The target is a VOC domain-containing protein, and the chain shown may be only one domain of it. VOC proteins (the name stands for vicinal oxygen chelate) form a large family that includes many metal-dependent enzymes. The target sequence is: MQPHFTGTSLITDDVPALAAFYAAVLDADVEGGAPFARVLIPGAVLSFDSTQGMESMVPGAMAGAAGGGFTLEFQVTDVDARHERLLAQGIEILKPPTTQPWGRRSVWLRDPDGNIINLYQEA

The binder is a nanobody, a single antibody domain that reaches its target mainly through three loops, CDR1, CDR2 and CDR3. Both chains are numbered sequentially, not by an antibody scheme. The starting binder is: QVQLQESGGGSVQAGGSLRLSCVASGSFSSFLPMDWYRQAPGKQRELVAGITRLGRTKYGDFVKGRFTISRDNAKNTVYLQMDSLKPEDTAVYYCAARELLSRYDTEIYWGHGTQVTVSS

Predicted complex (target, then binder):
Amino acid sequence: MQPHFTGTSLITDDVPALAAFYAAVLDADVEGGAPFARVLIPGAVLSFDSTQGMESMVPGAMAGAAGGGFTLEFQVTDVDARHERLLAQGIEILKPPTTQPWGRRSVWLRDPDGNIINLYQEA
Amino acid sequence: QVQLQESGGGSVQAGGSLRLSCVASGSFSSFLPMDWYRQAPGKQRELVAGITRLGRTKYGDFVKGRFTISRDNAKNTVYLQMDSLKPEDTAVYYCAARELLSRYDTEIYWGHGTQVTVSS
């Protein structure tokens, strides 16, 4: 049986704050609590785990951990409408909506922990 | 910690209406899905209705359109409008919220309950 990708968990010192950010950006419900939360969207699981939760699961895992080196990608229906909401929410935009030669339209932003997010729309 | 307080229970004749309220407080409570459950004497608690922060709802089969759940996020309050009440709706109604304590562990917080009595 081939493995299948089921999702990712962002390790953070402030689960409520990070979950609230993604709830707002993705216009999505969240379930969770202060030590662990996840966004309720279709497809793969996006969750948030406390640094303490990660250390409890795998002692020593956070030692030497470095941030960045990945992006989170979300397909949305209307990138331009989404961009307007992000601006109204005071969210910093790394790159405004731009269409690539192959038709994908993307807006790029950072979450409160500095992770890179791409919200995109296919042509 | 999530704290939940119900209100609005009481006695009513069959066919009548009541509106229950549940105010939530505590950290993370504004994001949690919130449910109403009920428990009649000698029976298990059963789901009546639930609502998410964005307003997605679910209902127990016995509701059959008679009850409506709604939410006011600014007041962190959930309402249960109960119409066409029947004697079998007599129960203690509980507000509940589910908090995840970890990837695998869940805690359910319950209110103290509010009595609904429907007389024939």
């Amino acid at each position: 049986m081939q493995p299948h990708f089921t999702g990712t968990s962002l390790i953070t010192d402030d689960v409520p704050a990070l979950a609230a950010f993604y709830a707002a950006v993705l216009d999505a419900d969240v379930e969770g609590g202060a030590p662990f939360a996840r966004v309720l969207i279709p497809g793969a699981v996006l969750s948030f785990d406390s640094t303490q939760g990660m250390e409890s699961m795998v002692p020593g895992a956070m030692a030497g951990a470095a941030g960045g080196g990945f992006t989170l990608e979300f397909q949305v229906t209307d990138v331009d409408a989404r961009h307007e909401r992000l601006l109204a929410q005071g969210i910093e935009i790394l790159k405004p909506p731009t269409t690539q030669p192959w038709g994908r339209r993307s807006v790029w932003l950072r979450d409160p922990d500095g992770n890179i997010i791409n919200l995109y729309q296919e042509a | 910690q999530v704290q939940l307080q119900e209100s609005g229970g009481g006695s009513v004749q069959a066919g009548g209406s009541l509106r229950l309220s549940c105010v939530a407080s505590g950290s993370f409570s504004s994001f949690l899905p919130m449910d109403w459950y009920r428990q009649a004497p000698g029976k298990q608690r059963e789901l009546v209705a639930g609502i998410t922060r964005l307003g997605r709802t679910k209902y127990g089969d016995f509701v059959k359109g008679r009850f409506t759940i709604s939410r006011d996020n600014a007041k962190n309050t959930v309402y249960l409008q109960m119409d066409s009440l029947k004697p079998e709706d007599t129960a203690v109604y509980y507000c509940a919220a589910r908090e995840l304590l970890s990837r695998y562990d869940t805690e359910i917080y319950w209110g103290h309950g509010t009595q609904v009595t429907v007389s024939s």

The site centers on a target loop running from Asp27 to Pro35, which carries three acidic residues: Asp27, Asp29 and Glu31. Beside it lie small, greasy helix residues such as Pro16, Ala19, Ala20 and Ala23, and strand residues including Phe36, Arg38, Leu40 and Asp49. In the starting design, the binder's CDR1 meets the helix and loop through Phe28 and Phe31, CDR2 gathers around the target's Asp29, and CDR3 spans Glu31, Phe36 and Asp49.

Structures and binding changes here all come from computation, from a model that scores predicted interfaces; none is a laboratory measurement.

What happens if CDR2 takes two mutations, threonine 52 to tyrosine and leucine 54 to arginine? Threonine 52 hydrogen-bonds to the target's Asp29, while leucine 54 rests against Ala28 and Asp29 and makes a backbone hydrogen bond to Asp29. Predicted binding is stronger, and this mutant becomes the running best. Tyr52 now lies against the target's Asp29 and Leu40, and Arg54 forms a salt bridge with Asp27 and reaches Ala23. A positive charge plausibly suits this acidic loop, but the whole pose shifts and the two mutations are not separated.

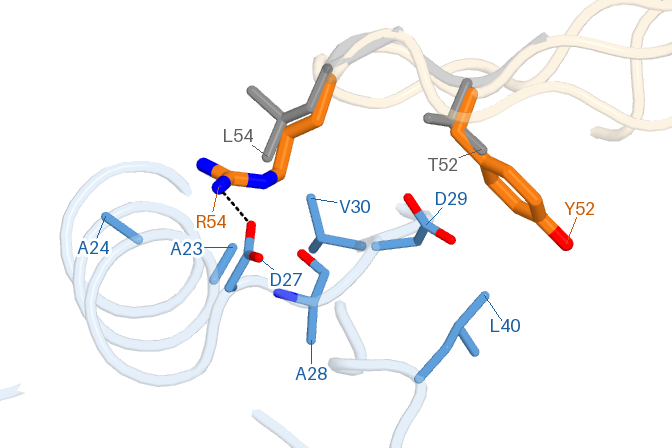
Threonine 52 to tyrosine and leucine 54 to arginine, old side chains gray and new ones orange, near the target's Ala23, Asp27, Asp29 and Leu40 in blue. Dashes in these pictures mark polar contacts in a single prediction; the description keeps to bonds found in a majority of the models.

Could greasy side chains replace two arginines? This mutant changes arginine 54 to isoleucine and arginine 103 to methionine. Arg54 holds the target's Asp27, and Arg103 bridges to Asp49, lies along Phe36 and hydrogen-bonds to Ser9. Predicted binding is much weaker, so the running best stays. The model cannot settle on a reliable placement, which leaves no new contacts to read. Losing two positive charges beside acidic residues is a likely cause, though the share of each is unknown.

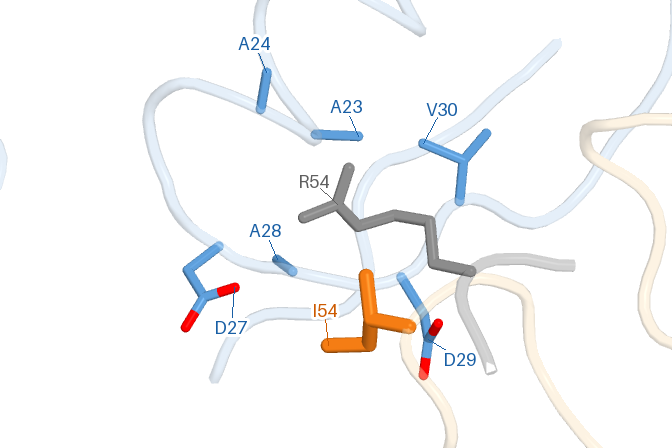
Arginine 54 to isoleucine, near the target's Ala23, Asp27, Ala28 and Asp29.

Next door in CDR2, what does arginine 53 to histidine do, given that Arg53 has no steady contact with the target in the running best? Predicted binding is stronger, and histidine is carried forward. Yet His53 only grazes the target's Val30, while the neighboring Arg54 now also leans on Val30. These contacts are too slight to explain the gain with any certainty.

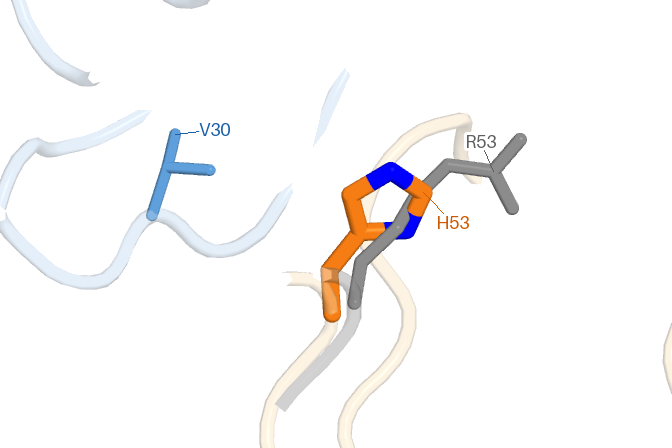
Arginine 53 to histidine, near the target's Val30.

Now take one mutation in CDR1 and one in CDR2: serine 30 to asparagine and arginine 56 to serine. Ser30 pairs backbone to backbone with the target's Gly32, and Arg56 forms a salt bridge with Asp29. Is that bridge worth keeping? Predicted binding is stronger without it, and this mutant is the new running best. Asn30 keeps the backbone pairing and adds contact with the target's Pro16 and Gly33. Ser56 hydrogen-bonds to Asp29 through both side chain and backbone, and the backbones of His53 and Arg54 now bond to Asp29 too. The added contacts may outweigh the lost bridge, but the mutations were tested only together.

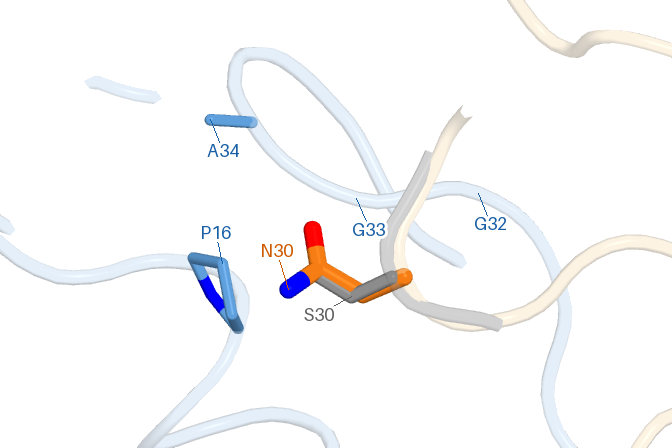
Serine 30 to asparagine, near the target's Pro16, Gly32, Gly33 and Ala34.

Can position 54 manage with something small and polar? Here arginine 54 becomes serine and leucine 101 becomes methionine. Arg54 bridges to the target's Asp27 and touches Ala23, Asp29 and Val30; Leu101 merely brushes Pro35. Predicted binding is weaker, and the running best is unchanged. Ser54 keeps a hydrogen bond to Asp29 but loses Asp27 and Ala23, and the backbone bonds from His53 and Gly55 to Asp29 vanish as well. Serine's short, uncharged side chain probably cannot replace arginine's, although Met101, which has no steady contact, changed at the same time.

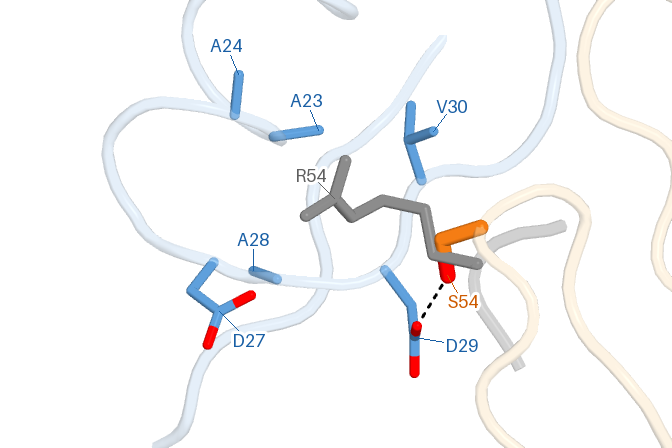
Arginine 54 to serine, near the target's Ala23, Asp27, Ala28, Asp29 and Val30.

How much can one hydroxyl group matter? The mutation is serine 29 to alanine in CDR1, where Ser29 sits against the target's Gly32. Predicted binding is much weaker, and serine stays. Ala29 has no steady contact, and the neighboring Asn30 loses everything it had: Pro16, Gly33 and the backbone pairing with Gly32. New contacts elsewhere, including a salt bridge from Arg98 to the target's Glu31, do not make up for it. The small polar serine may help keep this stretch of CDR1 in place.

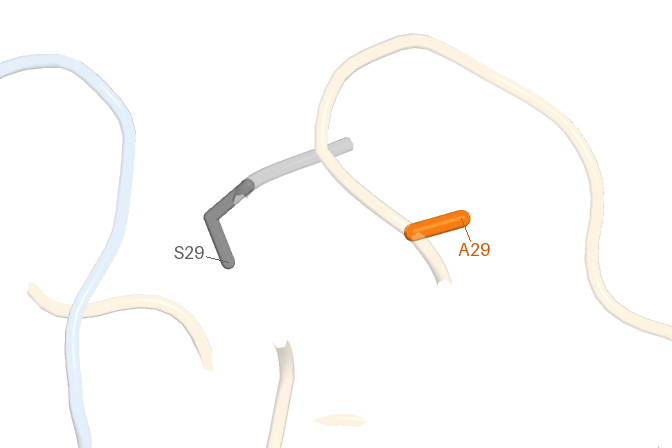
Serine 29 to alanine, with no target residue close enough to be drawn.

Would a polar ring serve in place of a greasy one? This mutant changes phenylalanine 31 to histidine and histidine 53 to arginine. Phe31 lies against the target's Pro16, Val30, Glu31 and Gly32 and pairs with Gly32 through its backbone; His53 touches Val30 and bonds to Asp29 through its backbone. Predicted binding is much weaker, and the running best holds. No dependable pose emerges. Histidine is more polar than phenylalanine, which may suit the greasy surroundings poorly, but the change at 53 may contribute.

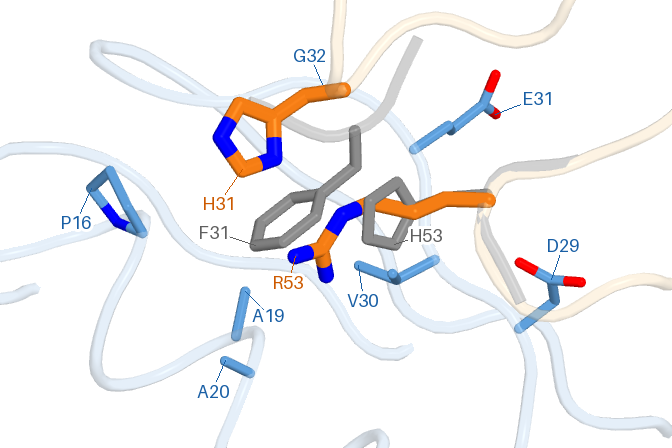
Phenylalanine 31 to histidine and histidine 53 to arginine, near the target's Pro16, Ala20, Asp29, Val30 and Gly32.

If alanine is one way to alter position 29, what about something bulkier? Serine 29, still against the target's Gly32, becomes leucine, and threonine 106, which has no steady contact, becomes tryptophan. Predicted binding is much weaker, so neither mutation is kept. Leu29 does find the target's Gly33 and Ala34, but Asn30 again loses all its contacts. Leucine's bulk may displace its neighbor; Trp106 touches nothing steadily, yet its part cannot be ruled out.

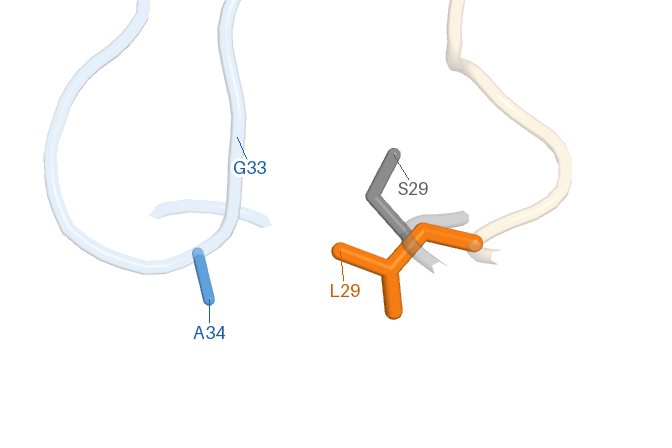
Serine 29 to leucine, near the target's Gly33 and Ala34.

Do more contacts mean better binding? Consider asparagine 30 to tyrosine with serine 102 to tyrosine. Asn30 touches the target's Pro16 and Gly33 and pairs with Gly32; Ser102 just skims Phe36. Predicted binding is about the same, and the running best is retained. Tyr102 gains a broad set of partners, among them the target's Pro35, Phe36, Asp49 and Met57, with hydrogen bonds to Asp49 and the backbone of Gly53. Meanwhile Tyr30 keeps only the backbone pairing, and Tyr104 lets go of Met57. Gains and losses may simply cancel.

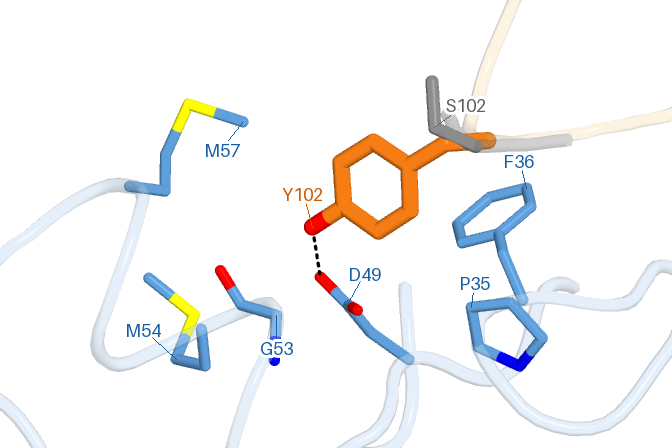
Serine 102 to tyrosine, near the target's Pro35, Phe36, Asp49, Gly53 and Met57.

What if the charge at position 54 is reversed? Arginine 54, with its salt bridge to the target's Asp27, becomes glutamate, while serine 29, against Gly32, becomes lysine. Predicted binding is much weaker, and the running best stands. The model finds no trustworthy pose. A negative side chain beside Asp27 and Asp29 should be repelled, though Lys29 may do harm of its own.

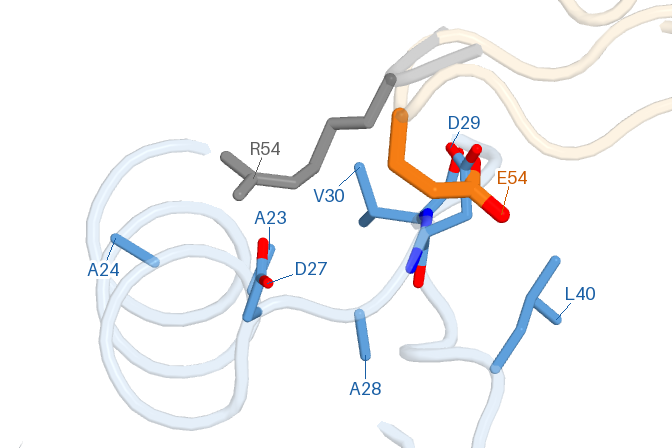
Arginine 54 to glutamate, near the target's Ala23, Asp27, Ala28 and Asp29.

Is greasiness alone enough at position 31? The single mutation phenylalanine 31 to leucine tests it, where Phe31 covers the target's Pro16, Val30, Glu31 and Gly32. Predicted binding is much weaker, and phenylalanine remains. Again the pose is unreliable. Leucine is greasy but lacks the flat aromatic ring, so the ring itself probably matters here.

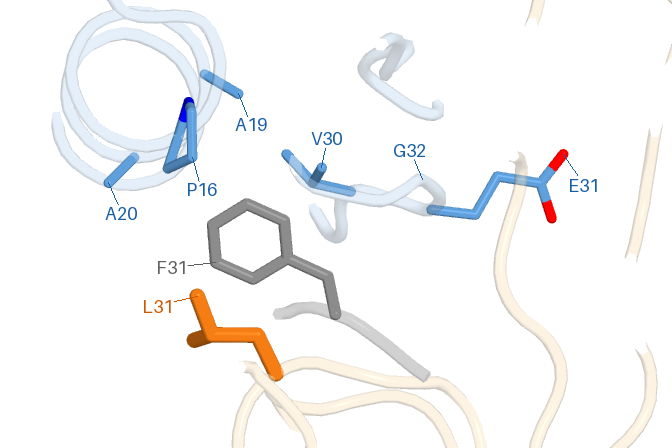
Phenylalanine 31 to leucine, near the target's Pro16, Ala20, Val30, Glu31 and Gly32.

Suppose tyrosine 52 becomes arginine and arginine 103 becomes serine. Tyr52 rests on the target's Asp29 and Leu40; Arg103 lies along Phe36 and bridges to Asp49. Does the exchange pay? Predicted binding is about the same, and the running best does not change. Arg52 touches the same two residues as tyrosine did, while Ser103 keeps Phe36 but gives up the bridge. Ser29 gains a hydrogen bond to Gly32's backbone, and Tyr104 loses Met57. Arginine's long side chain can perhaps stand in for tyrosine here, with small gains and losses balancing.

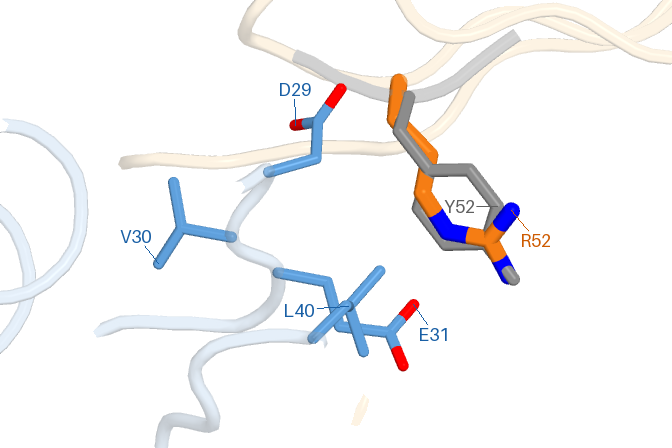
Tyrosine 52 to arginine, near the target's Asp29, Val30, Glu31 and Leu40.

In CDR3, is an aromatic ring preferable to leucine at position 100? Leu100 touches the target's Glu31, Gly32, Phe36, Ala37 and Arg38. The mutant changes it to phenylalanine, along with isoleucine 108 to threonine, at a position without steady contact. Predicted binding is stronger, and both mutations join the running best. Phe100 keeps all those partners except Ala37, Ser29 now hydrogen-bonds to Gly32's backbone, and Arg103 lies closer against Asp49. A larger aromatic surface beside Phe36 may help, but Thr108 came along and could matter indirectly.

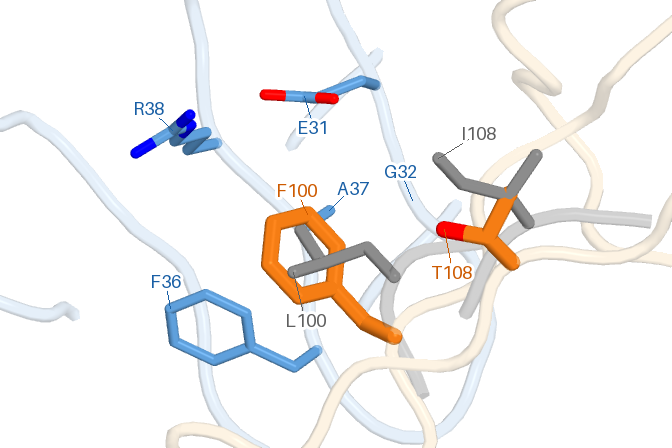
Leucine 100 to phenylalanine and isoleucine 108 to threonine, near the target's Glu31, Gly32, Phe36, Ala37 and Arg38.

Does it matter which positive residue sits at 103? Arg103 lies against the target's Phe36 and Asp49 and bridges to Asp49; the mutation is arginine 103 to lysine. Predicted binding is about the same, and arginine is kept. Lys103 still touches both residues, though the salt bridge is no longer seen. That bridge may add little to the prediction.

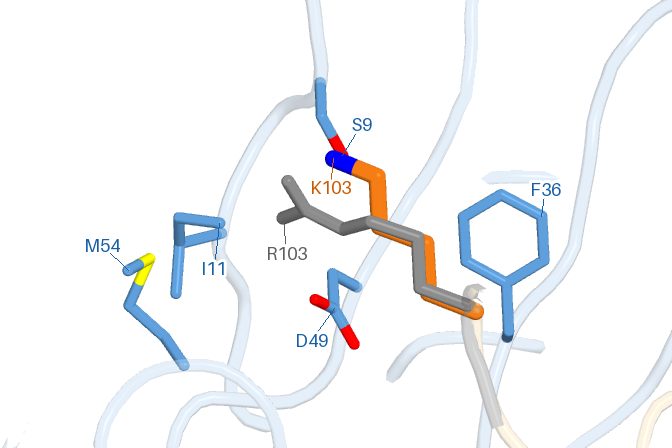
Arginine 103 to lysine, near the target's Ser9, Phe36, Asp49 and Met54.

And can lysine replace arginine at 54 while leucine replaces phenylalanine at 31? Arg54 bridges to the target's Asp27 and touches Ala23 and Asp29; Phe31 now spans Pro16, Ala20, Val30, Glu31 and Gly32. Predicted binding is much weaker, and the running best survives. Lys54 keeps the bridge to Asp27 but loses Ala23, while Leu31 keeps only Ala20. Phe28 moves onto Pro16, Ala19 and Val30 without rescuing the mutant. The missing ring at 31 is a likely cause, though lysine's share remains open.

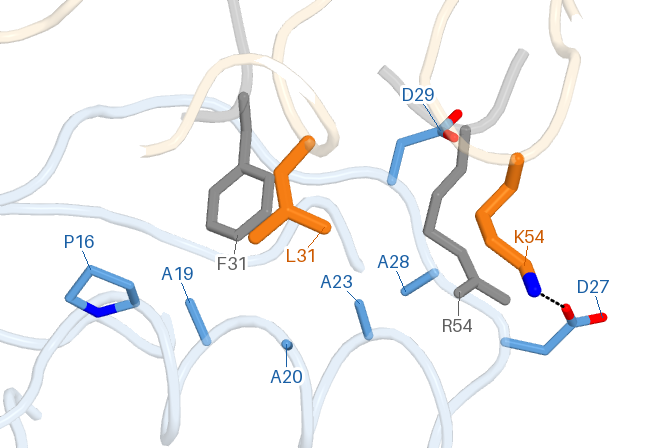
Arginine 54 to lysine and phenylalanine 31 to leucine, near the target's Pro16, Ala20, Ala23, Asp27 and Asp29.

The best design overall is therefore the one that gained phenylalanine 100 and threonine 108, on top of asparagine 30, tyrosine 52, histidine 53, arginine 54 and serine 56. Its predicted binding is much stronger than the starting design's. Its sequence is: QVQLQESGGGSVQAGGSLRLSCVASGSFSNFLPMDWYRQAPGKQRELVAGIYHRGSTKYGDFVKGRFTISRDNAKNTVYLQMDSLKPEDTAVYYCAAREFLSRYDTETYWGHGTQVTVSS

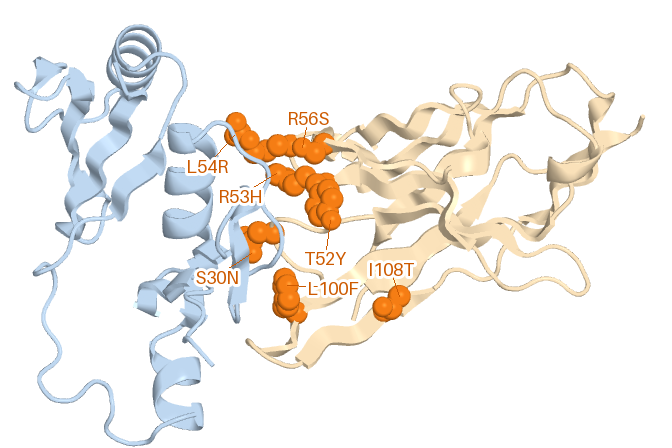
The whole final complex, target pale blue and binder pale orange, with the side chains that differ from the start as orange spheres.

What does this target want from a binder? The predictions favor a phenylalanine at 31, set among the target's Pro16, Ala20 and Val30; leucine fails there even as a single mutation, and histidine fails in company. They favor a small polar serine at 29: alanine alone is costly, and leucine and lysine do badly in paired mutants. At 54 they favor arginine, facing Asp27 and Asp29. Isoleucine, serine, glutamate and lysine all fall short, but always alongside another mutation, so the case is strong for avoiding a negative charge and less settled against lysine.

Around Asp29, hydrogen bonds from Ser56 and the CDR2 backbone appear to serve at least as well as the original arginine 56, with the caution that asparagine 30 arrived at the same time. Histidine is favored over arginine at 53, for reasons the contacts leave unclear. An aromatic residue at 100, beside the target's Phe36, looks favorable, though it was never tested alone.

Other positions are more forgiving. Tyrosine and arginine seem interchangeable at 52, and 103 accepts lysine, and apparently serine, without a clear change. Finally, the tyrosine at 102 is a reminder that added contacts need not add predicted binding, least of all when neighboring residues lose theirs.